# Refining a minibinder against a viral Atg8-like protein

A phenylalanine, set between a lysine and a leucine on a strand, marks this site on the autophagy protein Atg8 ubiquitin-like protein from unclassified Klosneuvirinae. Beside it runs a helix bearing tyrosines and an isoleucine.

Target sequence: MWKYVFSKNPAPVRNGYEFKMQHSFEKRKEESKKIIEKYQNKVPVIIEKGEASLLPNPVKQKFLLQKDLTIGQYLYIIRKQINIDSTESIFLIVNESYIPPNSATIGEVYDKYADKDGFLYITYSAQQVFG

Starting 94-residue minibinder: SLSKKETAIILMELLYQLLDVAKDDEAFDKKMDEIYEFADANIDREEVKEALHLLKLEIRYLFSGLEDETEEEIEKRRKEVKKLIREFIKKHLQ

Computed backbone of the complex, before any changes:
């Protein structure tokens, strides 16, 4: 048990698992393509919770975010939407294990980590990492 | 001159008008500019202006992606925005 707690990197998350189960690749790609063609300054994002039952579900799963929105600003929006206690830390995870810095923009994260279907998948988690 | 109560009522009404323009980014930004101008003229507290900026982000992104949502989901979002506005007024304008 100590080894799990002290040495924990978060177990890899499966970004977008629920959304991808509910929607075929072709439908997801068709939808994201329409959004990207329509809006030059926005990107499509799917947000899901990690770790079952520890955090509230998101108010909404699908976001159309301005590219210059920072990860820190998006984190603030998510915290308000799920209405968590101010003492509870949450993290945003992309690419199964990467936690982008608060100063990174959504556009930068999208360019590096968007899925082949054209959506950026982000997972939030309340896991504390010791060490 | 406006009393604190009159200021709060007018600001709340202006904020509620965001619900009418939520899907139109240009109209939303224009309404927010009117709200900022009202706040600059009638509220001497800098923390309220900063909180308005954060409220703008909250409201804008509660409505983001509404094109394929059901009427029930849209109504739920509208109720949540109204709650955010009332809480903002209570917290900052009493």

Every structure, and the effect of every substitution, was inferred by computation rather than measured.

The starting binder presented its third helix to the site, with L54, L57, E58 and Y61 against the target's Y76, I77, K80 and F63. Each trial made substitutions in the parent sequence, meaning the best binder so far, and was ranked against it.

## Trial 1: L57F+S64N

L57F+S64N ranked far lower than the parent sequence. Binder L57 had rested against target I77, while S64 had hydrogen-bonded to target K60 and L64. The variant could not be placed reliably. Either larger side chain may have crowded the interface.

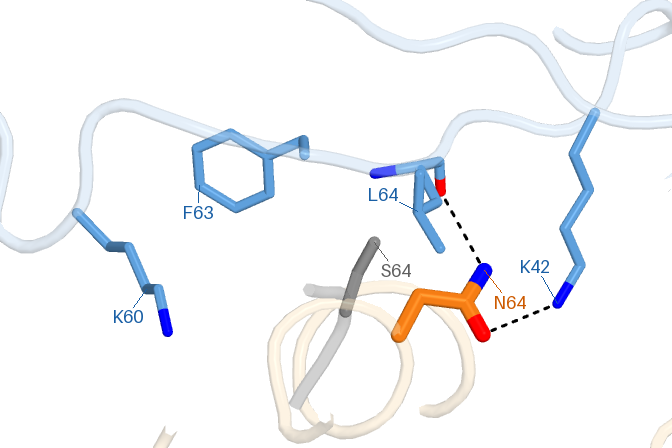
S64N near target K42, K60, F63 and L64, with the old side chain gray, the new one orange and target residues blue. In every panel, a dashed line is a polar contact in that particular model; a bond that most other predictions lack is treated as absent in the text.

## Trial 2: D25E

With D25E, the design ranked lower. Binder D25, in the second helix, had formed a salt bridge with target K42. Glutamate keeps the charge on a longer side chain, but the modelled complex was too uncertain to show whether that pairing survived.

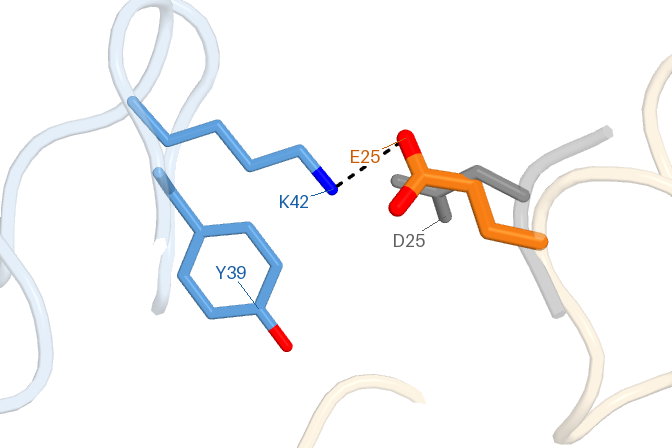
D25E with target Y39 and K42.

## Trial 3: L57A+G65P

L57A+G65P ranked far higher and became the parent sequence. Binder G65, in the loop after the third helix, had only grazed the target, whereas proline packed against target K60 and F63. Alanine at 57 reduced the packing on target I77 to a light touch. Binder L54 now reached target Q73, and binder E58 traded its hydrogen bond to target Y76 for a salt bridge with K80 and contact with I77.

Proline may have stiffened the loop, and alanine may have let the helix settle differently, but their contributions could not be separated.

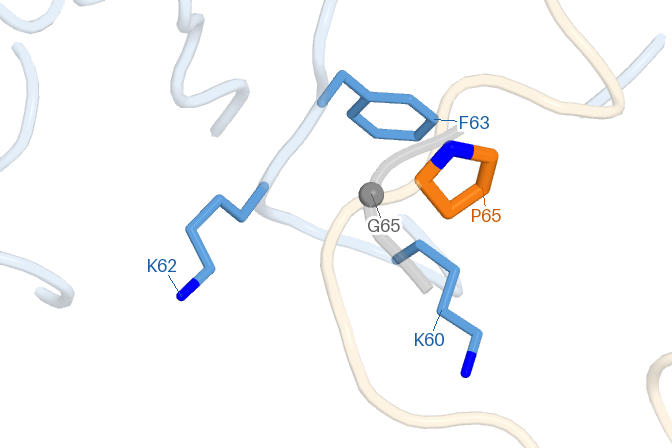
G65P with target K60, K62 and F63.

## Trial 4: R60S+E67W

The pair R60S+E67W ranked far lower. Binder R60 had lain against target Q66, to which serine now hydrogen-bonded. Binder E67 had packed on target K60 and K62 and bonded to the backbone of Q61 and K62; tryptophan kept only the K62 packing. Binder P65 lost its packing and L66 its backbone bond, suggesting a dislodged loop.

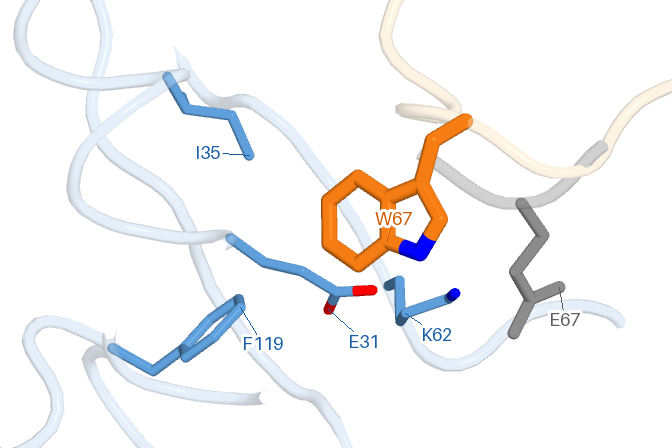
E67W with target E31, I35, K62 and F119, the old binder laid onto the new pose.

## Trial 5: R60T+E67S

R60T+E67S ranked far below the parent sequence. Threonine both packed on and hydrogen-bonded to target Q66, but serine merely brushed target K60 and K62. It was probably too short to replace glutamate beside these lysines, although losing the binder's arginine may also have mattered.

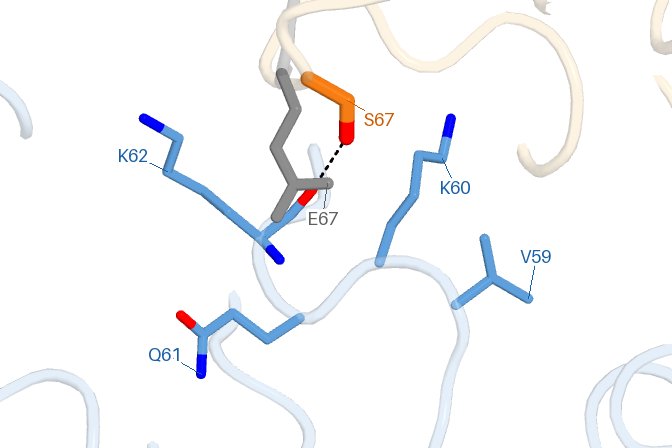
E67S with target V59, K60, Q61 and K62.

## Trial 6: L66Q

On its own, L66Q ranked lower. Binder L66 had packed along target K62, F63 and L64 and shared a backbone hydrogen bond with K62. Glutamine lost these contacts and lay against target K60, while binder P65 shifted to target Y39 and L64. A polar amide seems ill suited to this largely nonpolar patch.

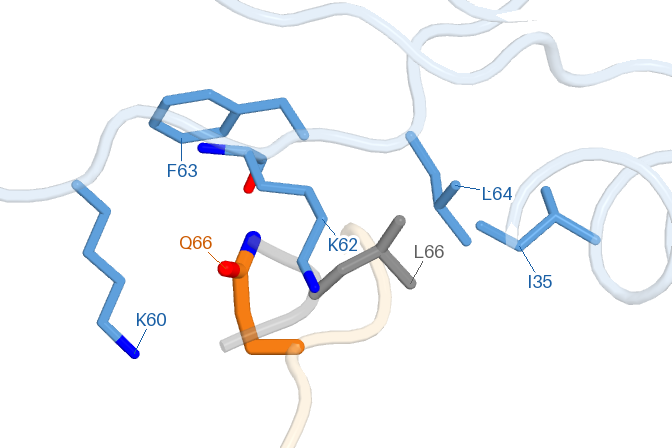
L66Q with target I35, K60, K62, F63 and L64.

## Trial 7: L62V+E67P

The L62V+E67P variant ranked far lower. At binder position 62, leucine and valine both just skimmed target Q81. Proline at 67 gave up glutamate's hold on target K60, Q61 and K62, only grazing E31 and I35, and binder L66 lost its backbone bond. A new salt bridge from binder E69 to target K60 evidently did not compensate.

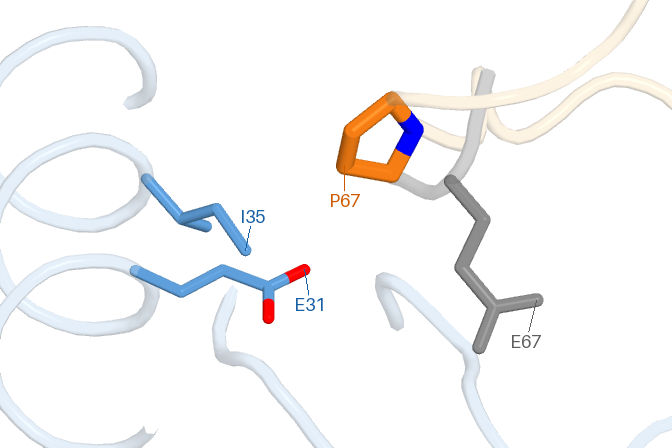
E67P with target E31 and I35, the old binder laid onto the new pose.

## Trial 8: E67P+E80A

Combining E67P with E80A ranked far lower. Proline had no lasting target contact, and alanine removed the hydrogen bond from binder E80, in the fourth helix, to target Q81. Every replacement of E67 had accompanied a large drop, which suggests that glutamate mattered, though it was never changed alone.

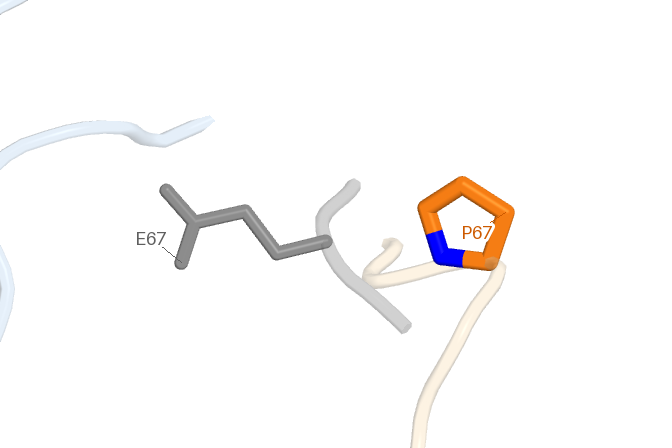
E67P, with the old binder laid onto the new pose and no target residue close enough to draw.

## Trial 9: E58L

E58L ranked lower than the parent sequence. Like glutamate, leucine packed on target Y76 and I77, and it also touched K80, but it could not form the salt bridge with that lysine. Nonpolar contact apparently replaced only part of what glutamate supplied.

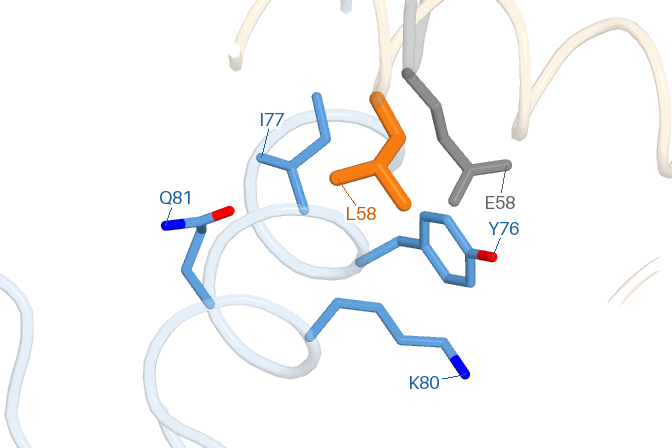
E58L with target Y76, I77, K80 and Q81.

## Trial 10: H53A

H53A ranked higher and was carried forward. Histidine and alanine at this third-helix position both made only glancing contact with target Q73, so the contacts did not explain the gain. Alanine's strong preference for helices is one possible reason.

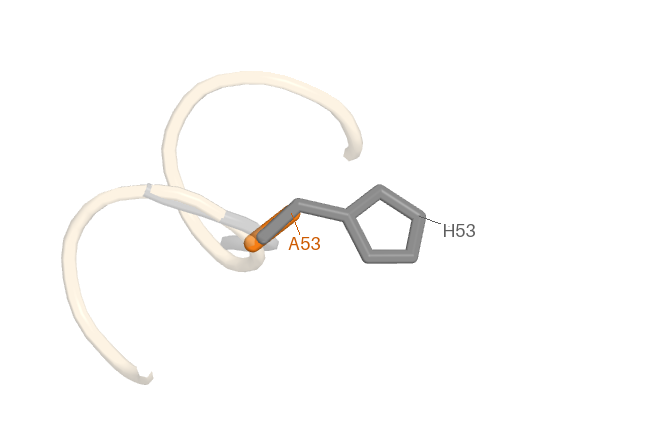
H53A, with no target residue close enough to draw.

## Trial 11: Y61F+E73H

Together, Y61F+E73H ranked lower. Phenylalanine kept the tyrosine's packing on target F63, L65, Y74 and I77 but lost Q81. In the fourth helix, histidine reduced binder E73's salt bridge with target K60 to a hydrogen bond. Binder L54, E58 and E80 also lost contacts. The missing hydroxyl, the missing charge or both could have been responsible.

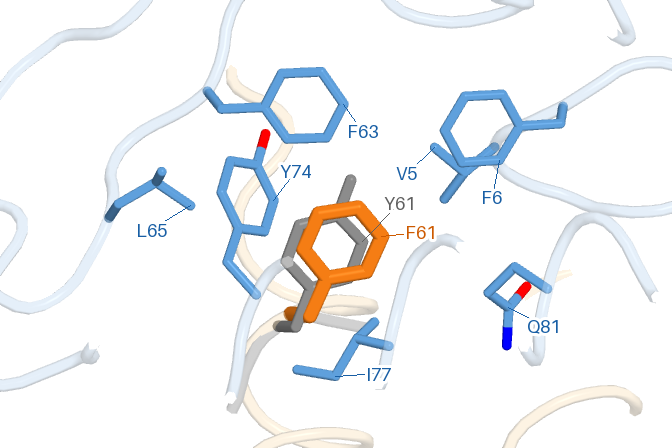
Y61F with target V5, F6, F63, L65, Y74, I77 and Q81.

## Trial 12: D25E

Made in the current parent sequence, D25E ranked far lower. Glutamate kept the salt bridge with target K42 and added a hydrogen bond to N41, while binder E80 lost its bond to target Q81. These changes hardly explained so large a drop, but both trials at this position favored the shorter aspartate.

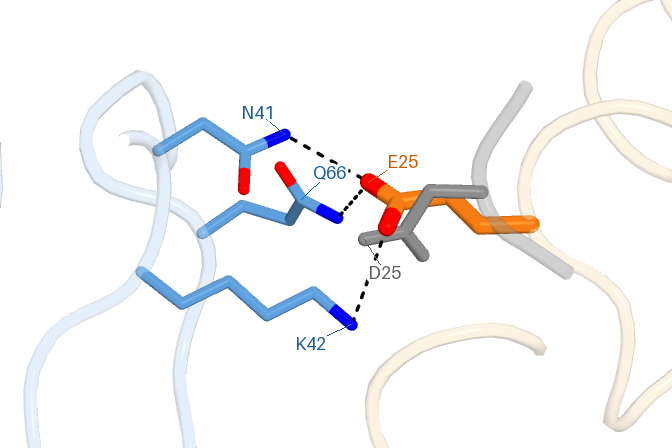
D25E with target N41, K42 and Q66.

## Trial 13: E58V+L62S

E58V+L62S ranked far lower, with no dependable binding arrangement predicted. Valine removed the charge that had paired with target K80, and serine replaced a leucine at the fringe of target Q81. Both also favor helices less than the residues they replaced, so either might have unsettled the third helix.

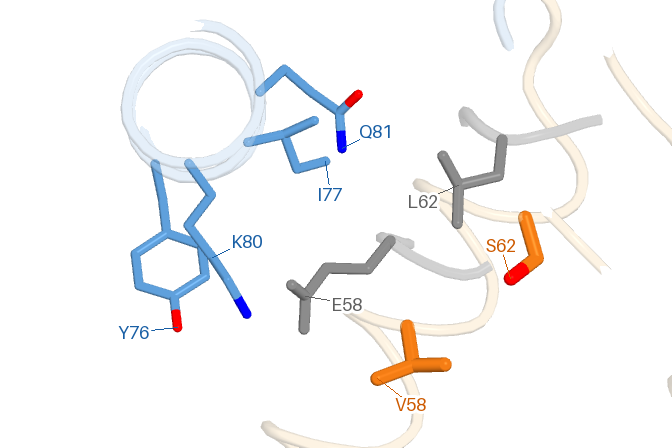
E58V+L62S with target Y76, I77, K80 and Q81, the variant laid onto the earlier design's pose.

## Trial 14: E58N

With E58N, the binder ranked far lower. Shorter and neutral, asparagine barely reached target Y76, I77, K80 and Q81, and binder E80's hydrogen bond disappeared. Leucine had kept the packing and cost less, suggesting that both packing and charge counted here.

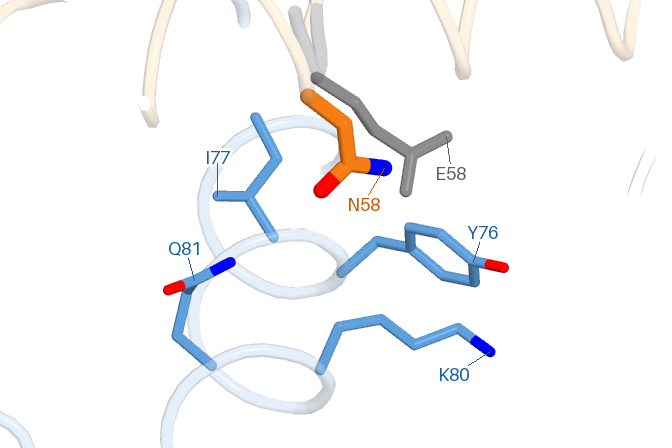
E58N with target Y76, I77, K80 and Q81.

## Trial 15: E58K

The charge reversal E58K ranked far lower, and the binder's placement became uncertain. Lysine is long enough to pack, but it would put a positive charge where glutamate had paired with target K80, making repulsion a plausible cause.

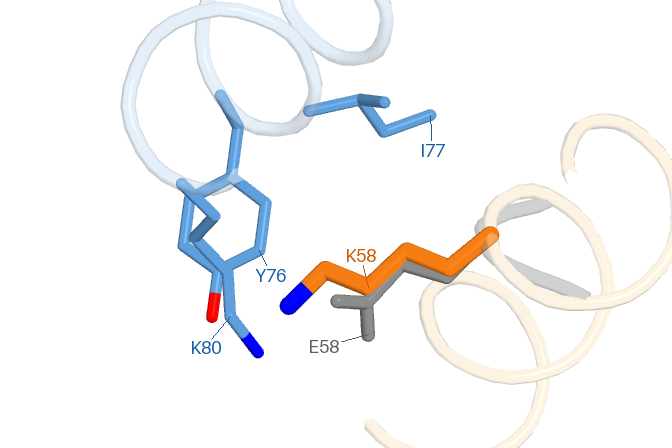
E58K with target Y76, I77 and K80, the variant laid onto the earlier design's pose.

## Trial 16: I9R+L66M

I9R+L66M ranked higher, giving a new parent sequence. Binder position 9, in the first helix, had no persistent target contact before or after. Methionine retained leucine's packing on target I35, K62, F63 and L64 and the backbone bond to K62, and extended to E31. Its flexible, nonpolar chain may fit this patch better, though an indirect effect of the arginine could not be excluded.

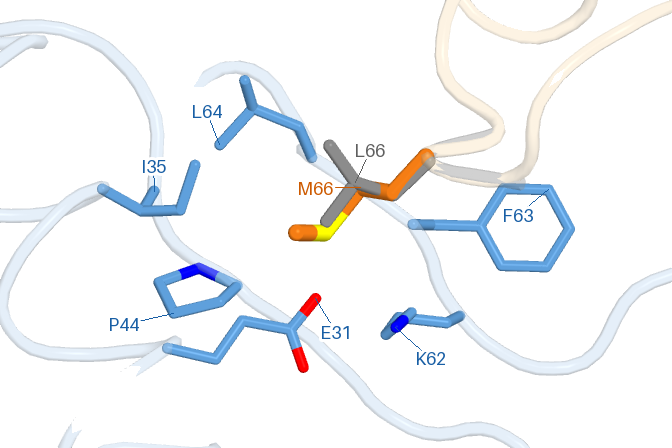
L66M with target E31, I35, P44, K62, F63 and L64.

## Trial 17: A57P

A57P ranked far lower and yielded no trustworthy complex. Binder A57 had sat lightly against target L69, Q73 and I77. Proline lacks the backbone NH needed within a helix, so it probably distorted the segment carrying binder L54, E58 and Y61.

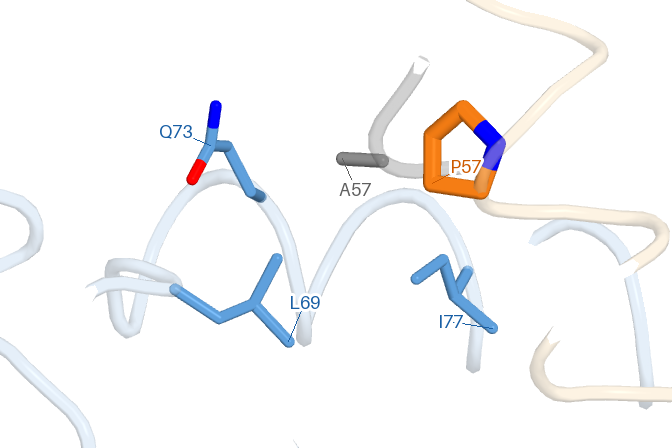
A57P with target L69, Q73 and I77.

## What this target wants from a binder

The best design came from trial 16 and carried I9R+H53A+L57A+G65P+L66M. It ranked far higher than the start, with a confidently predicted interface.

Final sequence: SLSKKETARILMELLYQLLDVAKDDEAFDKKMDEIYEFADANIDREEVKEALALLKAEIRYLFSPMEDETEEEIEKRRKEVKKLIREFIKKHLQ

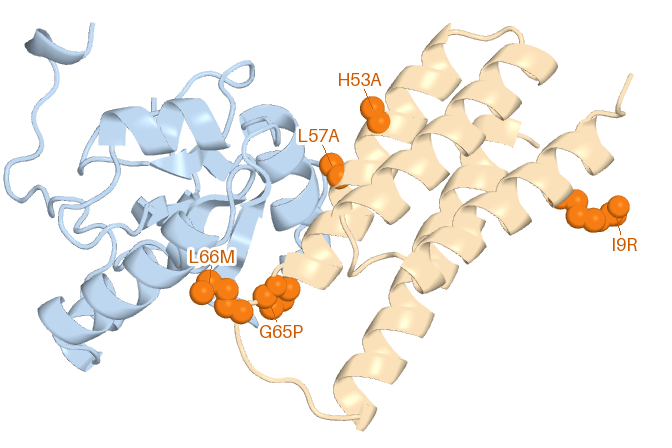
The final complex, with the target pale blue, the binder pale orange and side chains that differ from the start as orange spheres.

On the binder's third helix, the predictions favor glutamate at 58, packing on target Y76 and I77 while pairing with K80. They retain tyrosine at 61 against target F63, L65, Y74, I77 and Q81, flanked by binder L54 and R60, and favor small alanines at 53 and 57.

Along the target's strand, they favor backbone hydrogen bonds from binder positions 64 and 66, with proline at 65, a nonpolar side chain such as methionine at 66, and glutamate at 67. Around these, binder D25 pairs with target K42, binder E73 with target K60, and binder E80 with target Q81.

The predictions disfavor neutral or positive residues at binder position 58, glutamine at 66, proline at 57 and a longer acid at 25. Replacing binder E67 or enlarging position 57 also looks risky, although that evidence came only from paired substitutions.